# A minibinder at the surface of a flavin reductase

A tyrosine closes the chain of the flavin reductase from *Cryobacterium*, offering a broad aromatic ring with a hydroxyl at its tip. It belongs to a site of strands and loops that was the target of a 63-residue minibinder. Nothing here was measured: all structures and binding effects were computational predictions.

Target sequence: MTTTTDPLTLLDTFDPALSALLDEQPETESSLWWLADHTPHKQTAWSVGFLHDLIDVVSADRGFPFAVVGDHQSGRWAQLFGTPTRGYLVELGNMTDDTNDMGILAVPGGNGAQATITGTDSFVSCKLRQIVPIAGAHEALDFWVIRGTLPAGFDVEITKY

Starting binder: MKYRQIARNKKTGKVVYTRERNGKVPFGYEAFRAILKDLGLTEDDDFDNLDFDEYYTFEIEEI

Computed backbone of the complex, before any changes:
Amino acid sequence: MTTTTDPLTLLDTFDPALSALLDEQPETESSLWWLADHTPHKQTAWSVGFLHDLIDVVSADRGFPFAVVGDHQSGRWAQLFGTPTRGYLVELGNMTDDTNDMGILAVPGGNGAQATITGTDSFVSCKLRQIVPIAGAHEALDFWVIRGTLPAGFDVEITKY
Amino acid sequence: MKYRQIARNKKTGKVVYTRERNGKVPFGYEAFRAILKDLGLTEDDDFDNLDFDEYYTFEIEEI
Repeated sequence: MTTTTDPLTLLDTFDPALSALLDEQPETESSLWWLADHTPHKQTAWSVGFLHDLIDVVSADRGFPFAVVGDHQSGRWAQLFGTPTRGYLVELGNMTDDTNDMGILAVPGGNGAQATITGTDSFVSCKLRQIVPIAGAHEALDFWVIRGTLPAGFDVEITKY
Repeated sequence: MKYRQIARNKKTGKVVYTRERNGKVPFGYEAFRAILKDLGLTEDDDFDNLDFDEYYTFEIEEI
């Protein structure tokens, strides 16, 4: 038994684009991990490149609405929910933090009015400025998860859930 | 409109995680952390191959 989840179990619940990505990646050990909606537990990621590819296929209107990416060694993680056409809510966290606080990315100088990201079976209300392009999720991986610094292209707002 | 996420241990009936969200969204990493605590595990433990849907229910209610 490997340390990763059986990819066939994931195929029963996920978008064909994710299934194709998983079929092409060799299994390796790393400190990087990911978690998606309806997965039974977090799963070892093959590489930083795999996580960037995973981020690119998240879409709430195509059956893969949500993903978490993270690093065991640092304890830092980020999650995203959204669609390519509308944008994403991107949240930053740390595994050692016992509070309910999260950092939420926001477009600098953006509008704070109420807005919604809507998927096929899911939605979230947020500020319009908290709907960021996919670049926000990639920066959350590169800056927050990997380096431990805040993403350079975005504001970070603290919220309690 | 607000929704409440609820994760419950099937054997004990205990609610191990609850969170109000401003939408009907998937369960995130915080729910996962709560399940680890219920199992007596930490992020440093080997918990590969645990099927959380076998032991927990995940429900969302409108409030």

All mutations were in the binder, and each design was compared with the template, the best design up to that point. The first template was the starting binder, for which no reliable bound arrangement was found.

## The second strand and the outer loop

After Arg19→Phe + Leu50→Gln, the binder was predicted to bind about as before. It still had no dependable placement on the target, so neither the strand's new ring nor the loop's new amide could be judged. The template stayed.

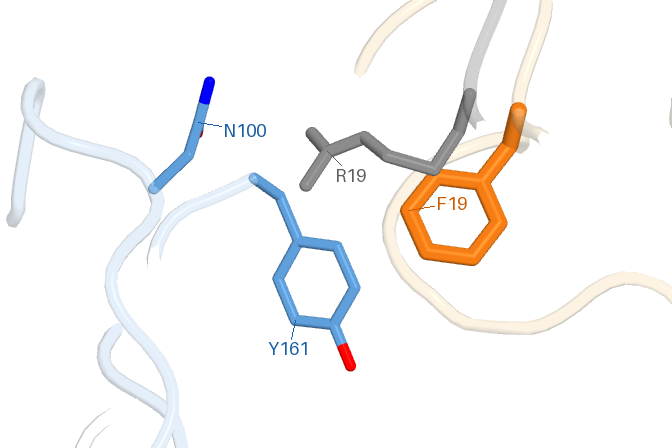
Arg19→Phe near target Asn100 and Tyr161, with the old side chain gray, the new one orange and target residues blue. These views use one predicted model apiece and draw its polar contacts as dashes; some don't hold up in repeat predictions, and the text doesn't count them.

With Tyr17→Phe + Asp44→Ala, the predicted interaction was greatly reinforced, and this design became the template. A well-defined complex appeared, in which Ala44 rested against target His72, while Phe17 made no lasting contact. A methyl group is cheaper to bury than a carboxylate, which may have helped, but the two mutations were not tested apart.

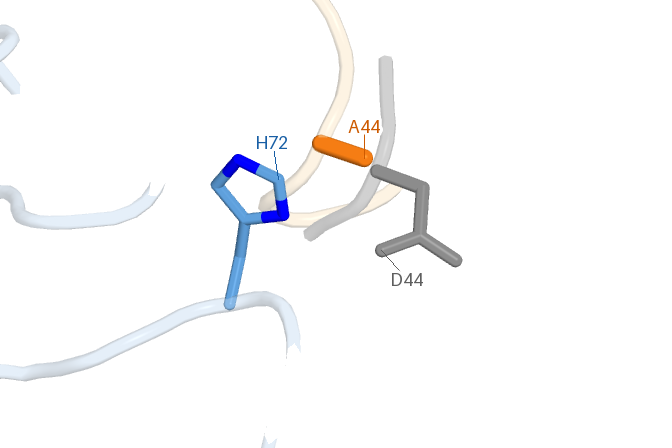
Asp44→Ala beside target His72, with the old binder laid onto the new pose.

## The central loop and the helix

The Asn22→Ser + Phe27→Ile + Tyr29→Phe variant was computed to be a far weaker binder than the template and was discarded. In the template, Asn22 paired backbone to backbone with target Ser125, and Phe27 grazed target His38 and Phe66. Tyr29, on the helix, nestled among target Trp33, Val68, Trp77 and Met95, its backbone hydrogen-bonded to target Gln79. The variant had no clear pose, leaving the cause open.

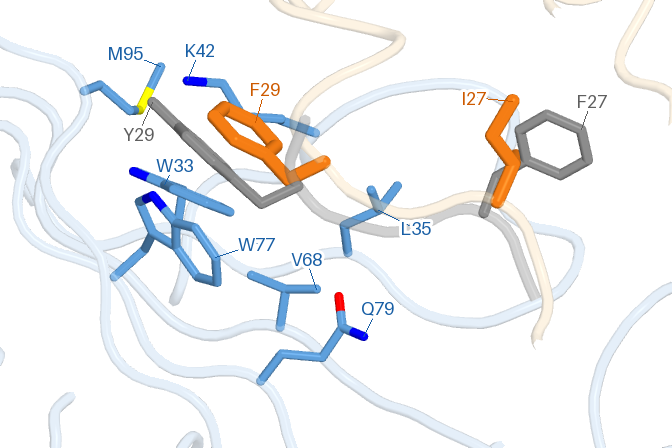
Tyr29→Phe and Phe27→Ile, with target Trp33, Leu35, Val68, Trp77, Gln79 and Met95.

After Glu30→Tyr + Leu50→Ile, binding was expected to be much looser, and the template was retained. Glu30 had only brushed target Asn100, Met102 and Tyr161, and Leu50 had skimmed target His41. Such light contacts did not explain why the binder ceased to dock convincingly.

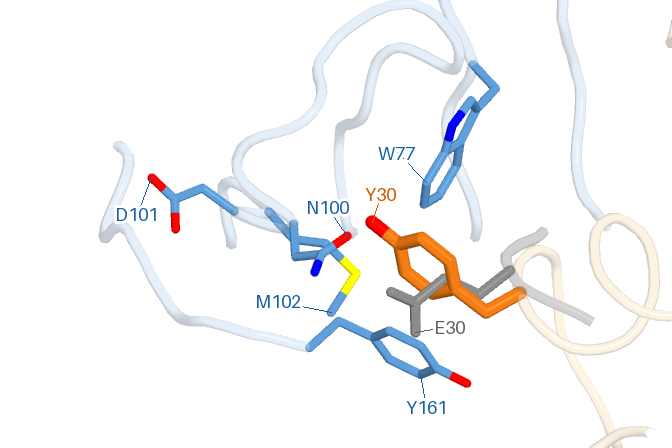
Glu30→Tyr among target Trp77, Asn100, Met102 and Tyr161.

Pro26→Thr + Ala44→Ser severely undermined the modelled interaction, and both were dropped. Pro26 had lain against target Pro65, Phe66 and Phe81, and Ala44 against target His72; no settled complex remained. Each mutation brought a hydroxyl to a packing position, and threonine also lacked the ring with which proline stiffens a loop.

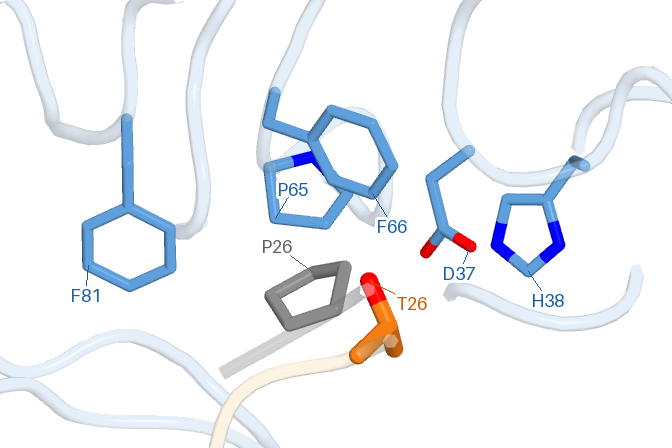
Pro26→Thr near target Pro65, Phe66 and Phe81.

Set against the template, Val25→Pro + Tyr29→Phe was predicted to bind far more weakly and was rejected. Val25 had packed against target Val124, and a proline there may have distorted the loop. Tyr29→Phe again accompanied the loss of a credible pose, hinting that the hydroxyl mattered, although the known hydrogen bond to target Gln79 came from the backbone.

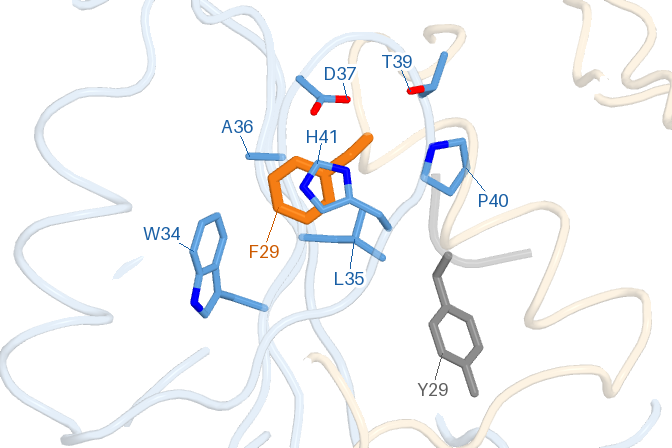
Tyr29→Phe, with the variant laid onto the template's pose and target Trp34, Leu35, Asp37 and His41 drawn.

After Lys24→Glu + Phe27→Arg + Glu43→Met, the binder likely bound much more loosely, so the template stood. Lys24 had both packed against target Phe123 and paired with its backbone, Phe27 had lain at the edge of target His38 and Phe66, and Glu43 had leaned on target Trp33, His72 and Met95. Charge changed at all three positions, and any of them could have caused the uncertain docking that followed.

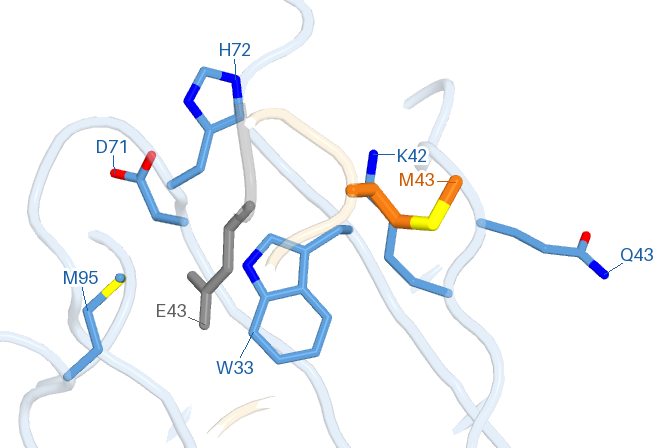
Glu43→Met near target Trp33, His72 and Met95, with the variant laid onto the template's pose.

## The helix and the polar rim

With Phe32→Leu + Asp48→Ser + Leu50→Ile, the computed interaction was reinforced, making this the new template. Leu32 kept the helix against target Trp33 and Leu35 but no longer reached target Lys42. Ser48 gave up aspartate's salt bridge to that lysine and its hydrogen bonds to target Thr44, retaining only packing on target Gln43. Ile50 grazed target Pro40 instead of His41, and Tyr29 left target Val68. These losses did not explain the gain, though exposed polar bonds, which compete with water, are often worth little.

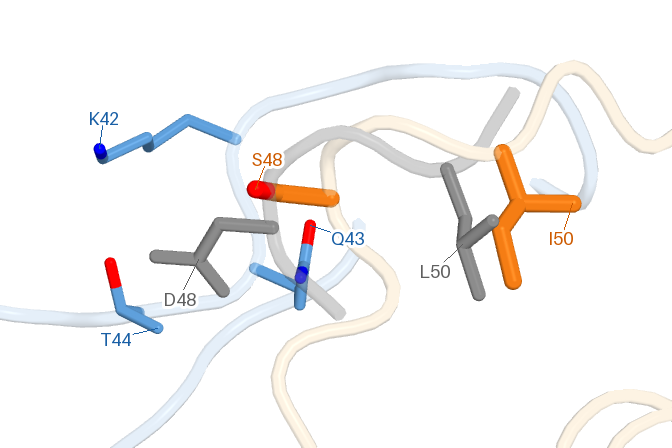
Asp48→Ser and Leu50→Ile beside target Lys42, Gln43 and Thr44.

The Met1→Ile + Glu30→Tyr + Arg33→Gln variant was a far weaker binder in prediction and was set aside. Tyr30 packed against target Trp77 and Tyr161, but Gln33 barely reached target Met95, losing arginine's packing and hydrogen bond to that residue's backbone. Position 1 stayed clear of the target. The whole binder shifted, bringing Phe27 and Phe58 onto target Pro7, so the new contacts came with a different fit.

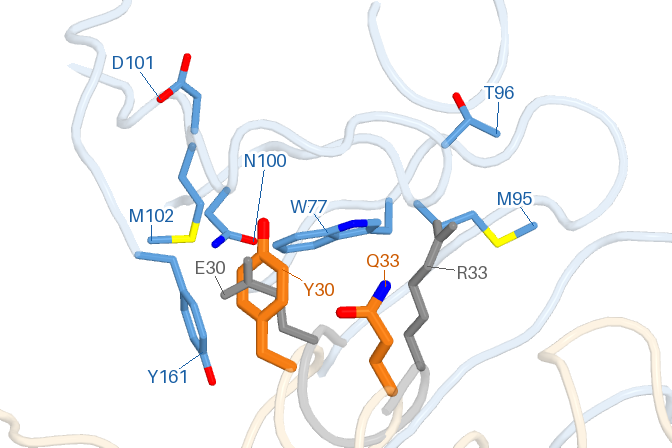
Glu30→Tyr and Arg33→Gln, with target Trp77, Met95, Asn100, Met102 and Tyr161.

After Phe27→Tyr + Arg33→Leu, predicted binding was much looser, and neither was kept. Leucine could not reproduce the hydrogen bond from Arg33 to the backbone of target Met95, while tyrosine added a hydroxyl to a ring that had skirted target Asp37, His38 and Phe66. With no trustworthy pose, the effects could not be separated.

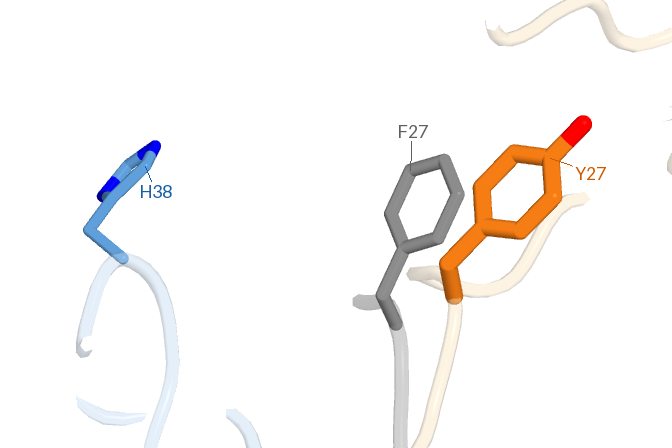
Phe27→Tyr next to target His38.

Lys24→Glu + Pro26→Ala + Phe52→Leu sharply undermined the expected interaction, leaving the template in place. The binder lost its defined position. Alanine offered less surface than proline to target Phe66 and Phe81, and glutamate brought negative charge to the contact with target Phe123, on an already acidic protein. Phe52 had merely brushed target His38.

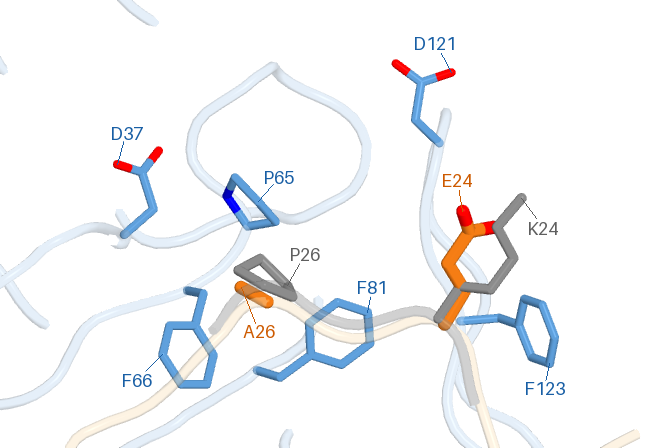
Pro26→Ala and Lys24→Glu near target Phe66, Phe81, Asp121 and Phe123, with the variant laid onto the template's pose.

The Ala44→Pro + Asp53→Thr variant was modelled as a weaker binder than the template and was not adopted. Pro44 still met target His72, but neighbouring Glu43 came away from target Trp33. Thr53 packed against target Thr39 in place of aspartate's hydrogen bond to target His38. Either a stiffer loop or the missing histidine partner could have been the cost.

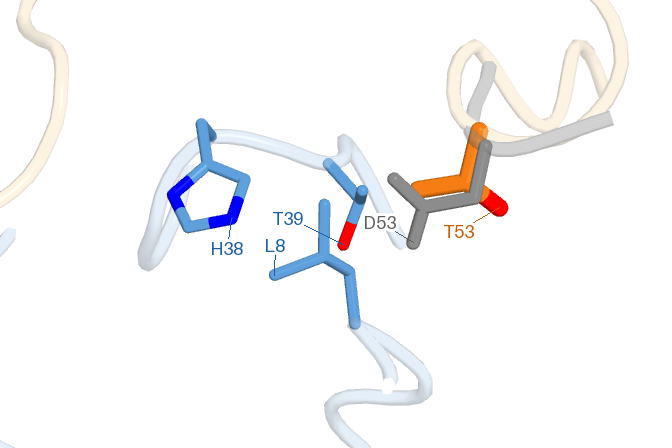
Asp53→Thr among target Leu8, His38 and Thr39.

## The strands and the ends of the target chain

After Arg19→Trp + Glu30→Tyr, the binder was predicted to bind tighter and became the template. Arg19 had touched target Tyr161 and hydrogen-bonded to its backbone; Trp19 instead covered both that residue and target Met102. Tyr30 settled against target Trp77 and Tyr161, and Phe17 also reached Tyr161. Meanwhile Arg33 moved from target Met95 to a hydrogen bond with target Asn100, and Ala44 left target His72. Since Tyr30 had appeared in two poorer designs, the benefit plausibly depended on the rings gathering together.

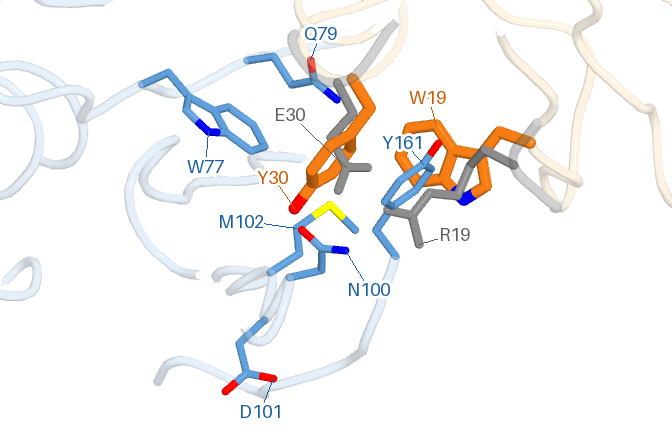
Arg19→Trp and Glu30→Tyr with target Trp77, Met102 and Tyr161.

With Met1→Ile + Lys14→Glu + Glu54→Lys, the computed interaction was undermined, and the template was unchanged. None of these positions held a steady contact before or after, yet Phe27 and Phe58 both withdrew from target His38. The charge reversals may have acted indirectly; the contacts gave no direct explanation.

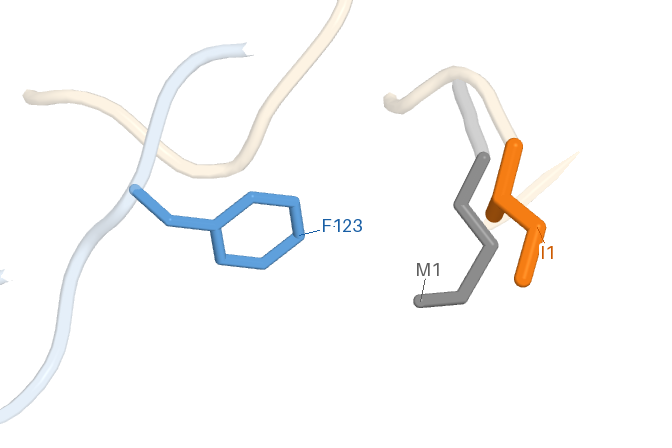
Met1→Ile near target Phe123.

The Met1→Ile + Arg33→Gln + Ile60→Gln variant was a stronger predicted binder and took over as the template. Ile1 just reached target Phe123. Gln33 traded the hydrogen bond to target Asn100 for a faint touch on target Met95, Gln60 released target Pro7, and Ala44 returned to target His72. No single contact accounted for the gain. Ile1 and Gln33 had fared badly together earlier, without Trp19 and Gln60, so their value seemed to depend on context.

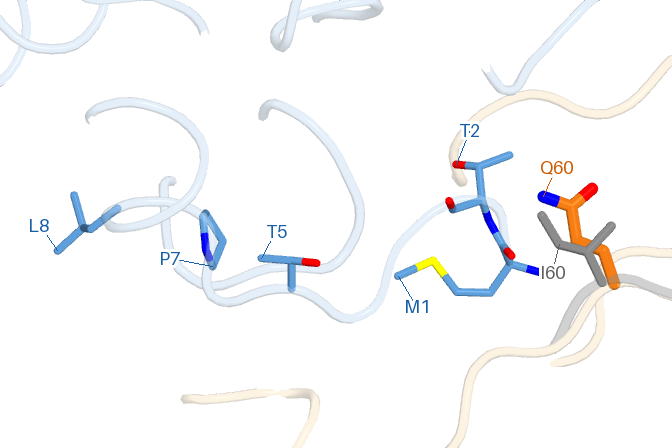
Ile60→Gln near target Thr2, Thr5, Pro7 and Leu8.

## The aromatic patches under the helix and central loop

After Tyr30→Glu + Phe47→Met, binding was expected to be far looser, and the design was rejected. Met47 preserved the packing on target Lys42. Glu30 still touched target Tyr161 and gained a hydrogen bond to target Gln79, but it lost target Trp77 and sat close to the like charge of target Glu91. The binder shifted and Phe17 left Tyr161. Repulsion and lost ring packing probably outweighed the new hydrogen bonds, which included ones from Gln33 and Glu43.

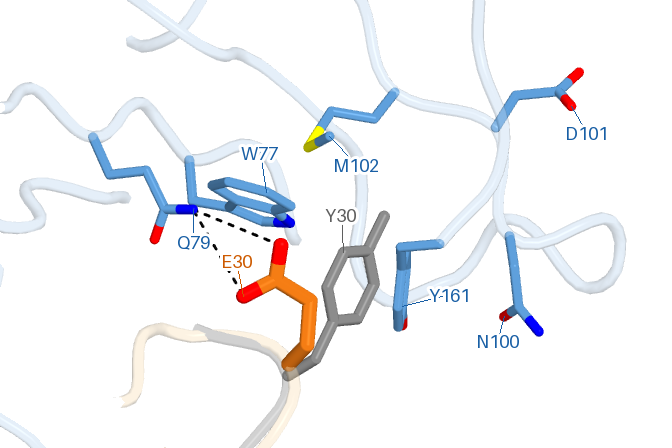
Tyr30→Glu among target Trp77, Gln79, Met102 and Tyr161.

Ile1→Met + Pro26→Leu greatly undermined the predicted interaction and was not carried forward. Position 1 grazed target Phe123 with either side chain. Pro26 had fitted against target Asp37, Pro65, Phe66 and Phe81, whereas leucine met only Phe66. This suggested that proline's compact shape and fixed backbone mattered more than hydrophobicity alone.

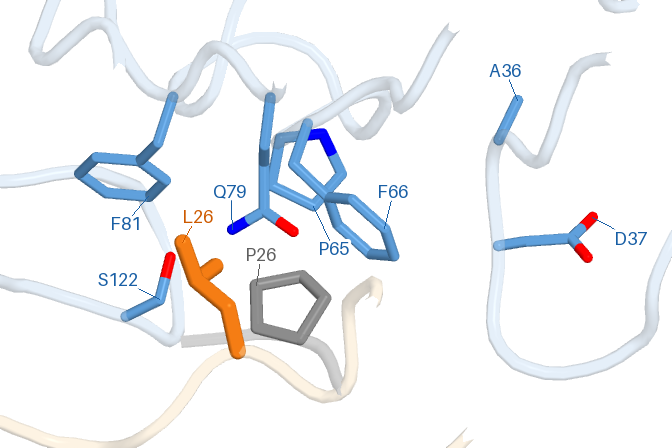
Pro26→Leu with target Asp37, Pro65, Phe66 and Phe81.

The Lys24→Ile + Pro26→Lys + Gln33→Arg variant was computed to be a far weaker binder, and the template remained. No convincing complex formed. Arginine at position 33 had been compatible with docking before, so suspicion fell on the loop, where a flexible, charged lysine replaced the snug proline and a branched isoleucine replaced the residue paired with target Phe123.

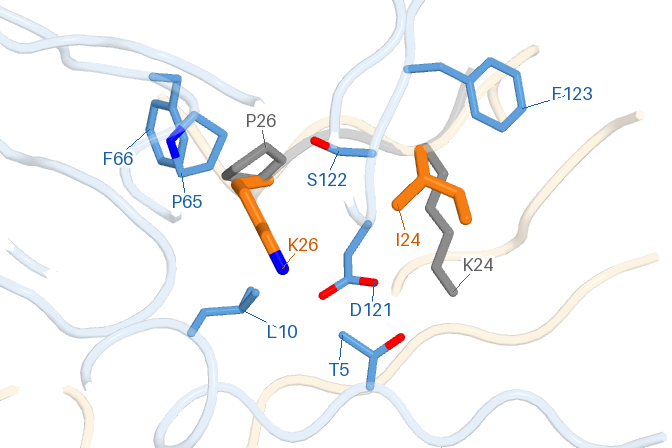
Pro26→Lys and Lys24→Ile near target Pro65, Phe66, Asp121 and Phe123.

## The assembled interface

The best design was the template established by Met1→Ile + Arg33→Gln + Ile60→Gln. It also carried Tyr17→Phe, Arg19→Trp, Glu30→Tyr, Phe32→Leu, Asp44→Ala, Asp48→Ser and Leu50→Ile. It had a confidently modelled interface and was predicted to bind far better than the start.

Final binder: IKYRQIARNKKTGKVVFTWERNGKVPFGYYALQAILKDLGLTEADDFSNIDFDEYYTFEQEEI

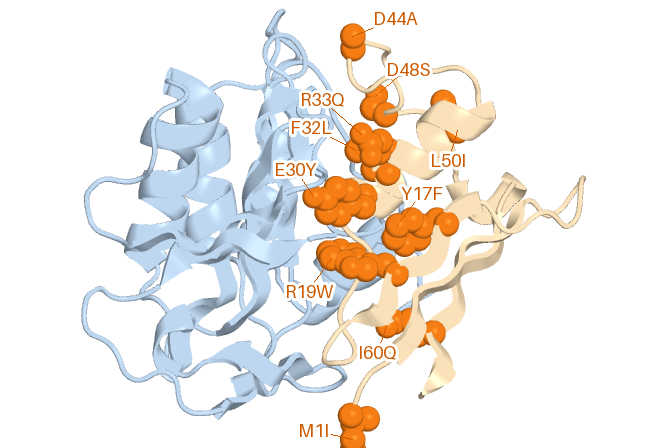
The whole final complex, with the target pale blue, the binder pale orange and the side chains that differ from the start as orange spheres.

The predictions favored a central binder loop of conserved shape. Asn22 and Lys24 paired with the backbone of target Ser125 and Phe123, Val25 met target Phe81, Pro26 fitted against target Pro65, Phe66 and Phe81, and Phe27 lay on target His38. On the helix, they favored Tyr29 against target Trp33, Trp77 and Met95, with nonpolar Leu32 on target Trp33 and Leu35. Around target Tyr161 they favored aromatic side chains together at binder positions 17, 19 and 30.

At the edges, the favored design placed Glu43 and a small, nonpolar Ala44 against target His72, and Phe47 against target Lys42. It also had a salt bridge from Arg21 to target Glu91 and a hydrogen bond from Asp53 to target His38.

The predictions disfavored every design that replaced Lys24, Pro26, Phe27 or Tyr29, though none of these was changed alone. They also argued against restoring an acid at position 30, near target Glu91, once the aromatic cluster had formed. Overall, they favored closely fitted rings and backbone pairing over additional polar bonds at the rim.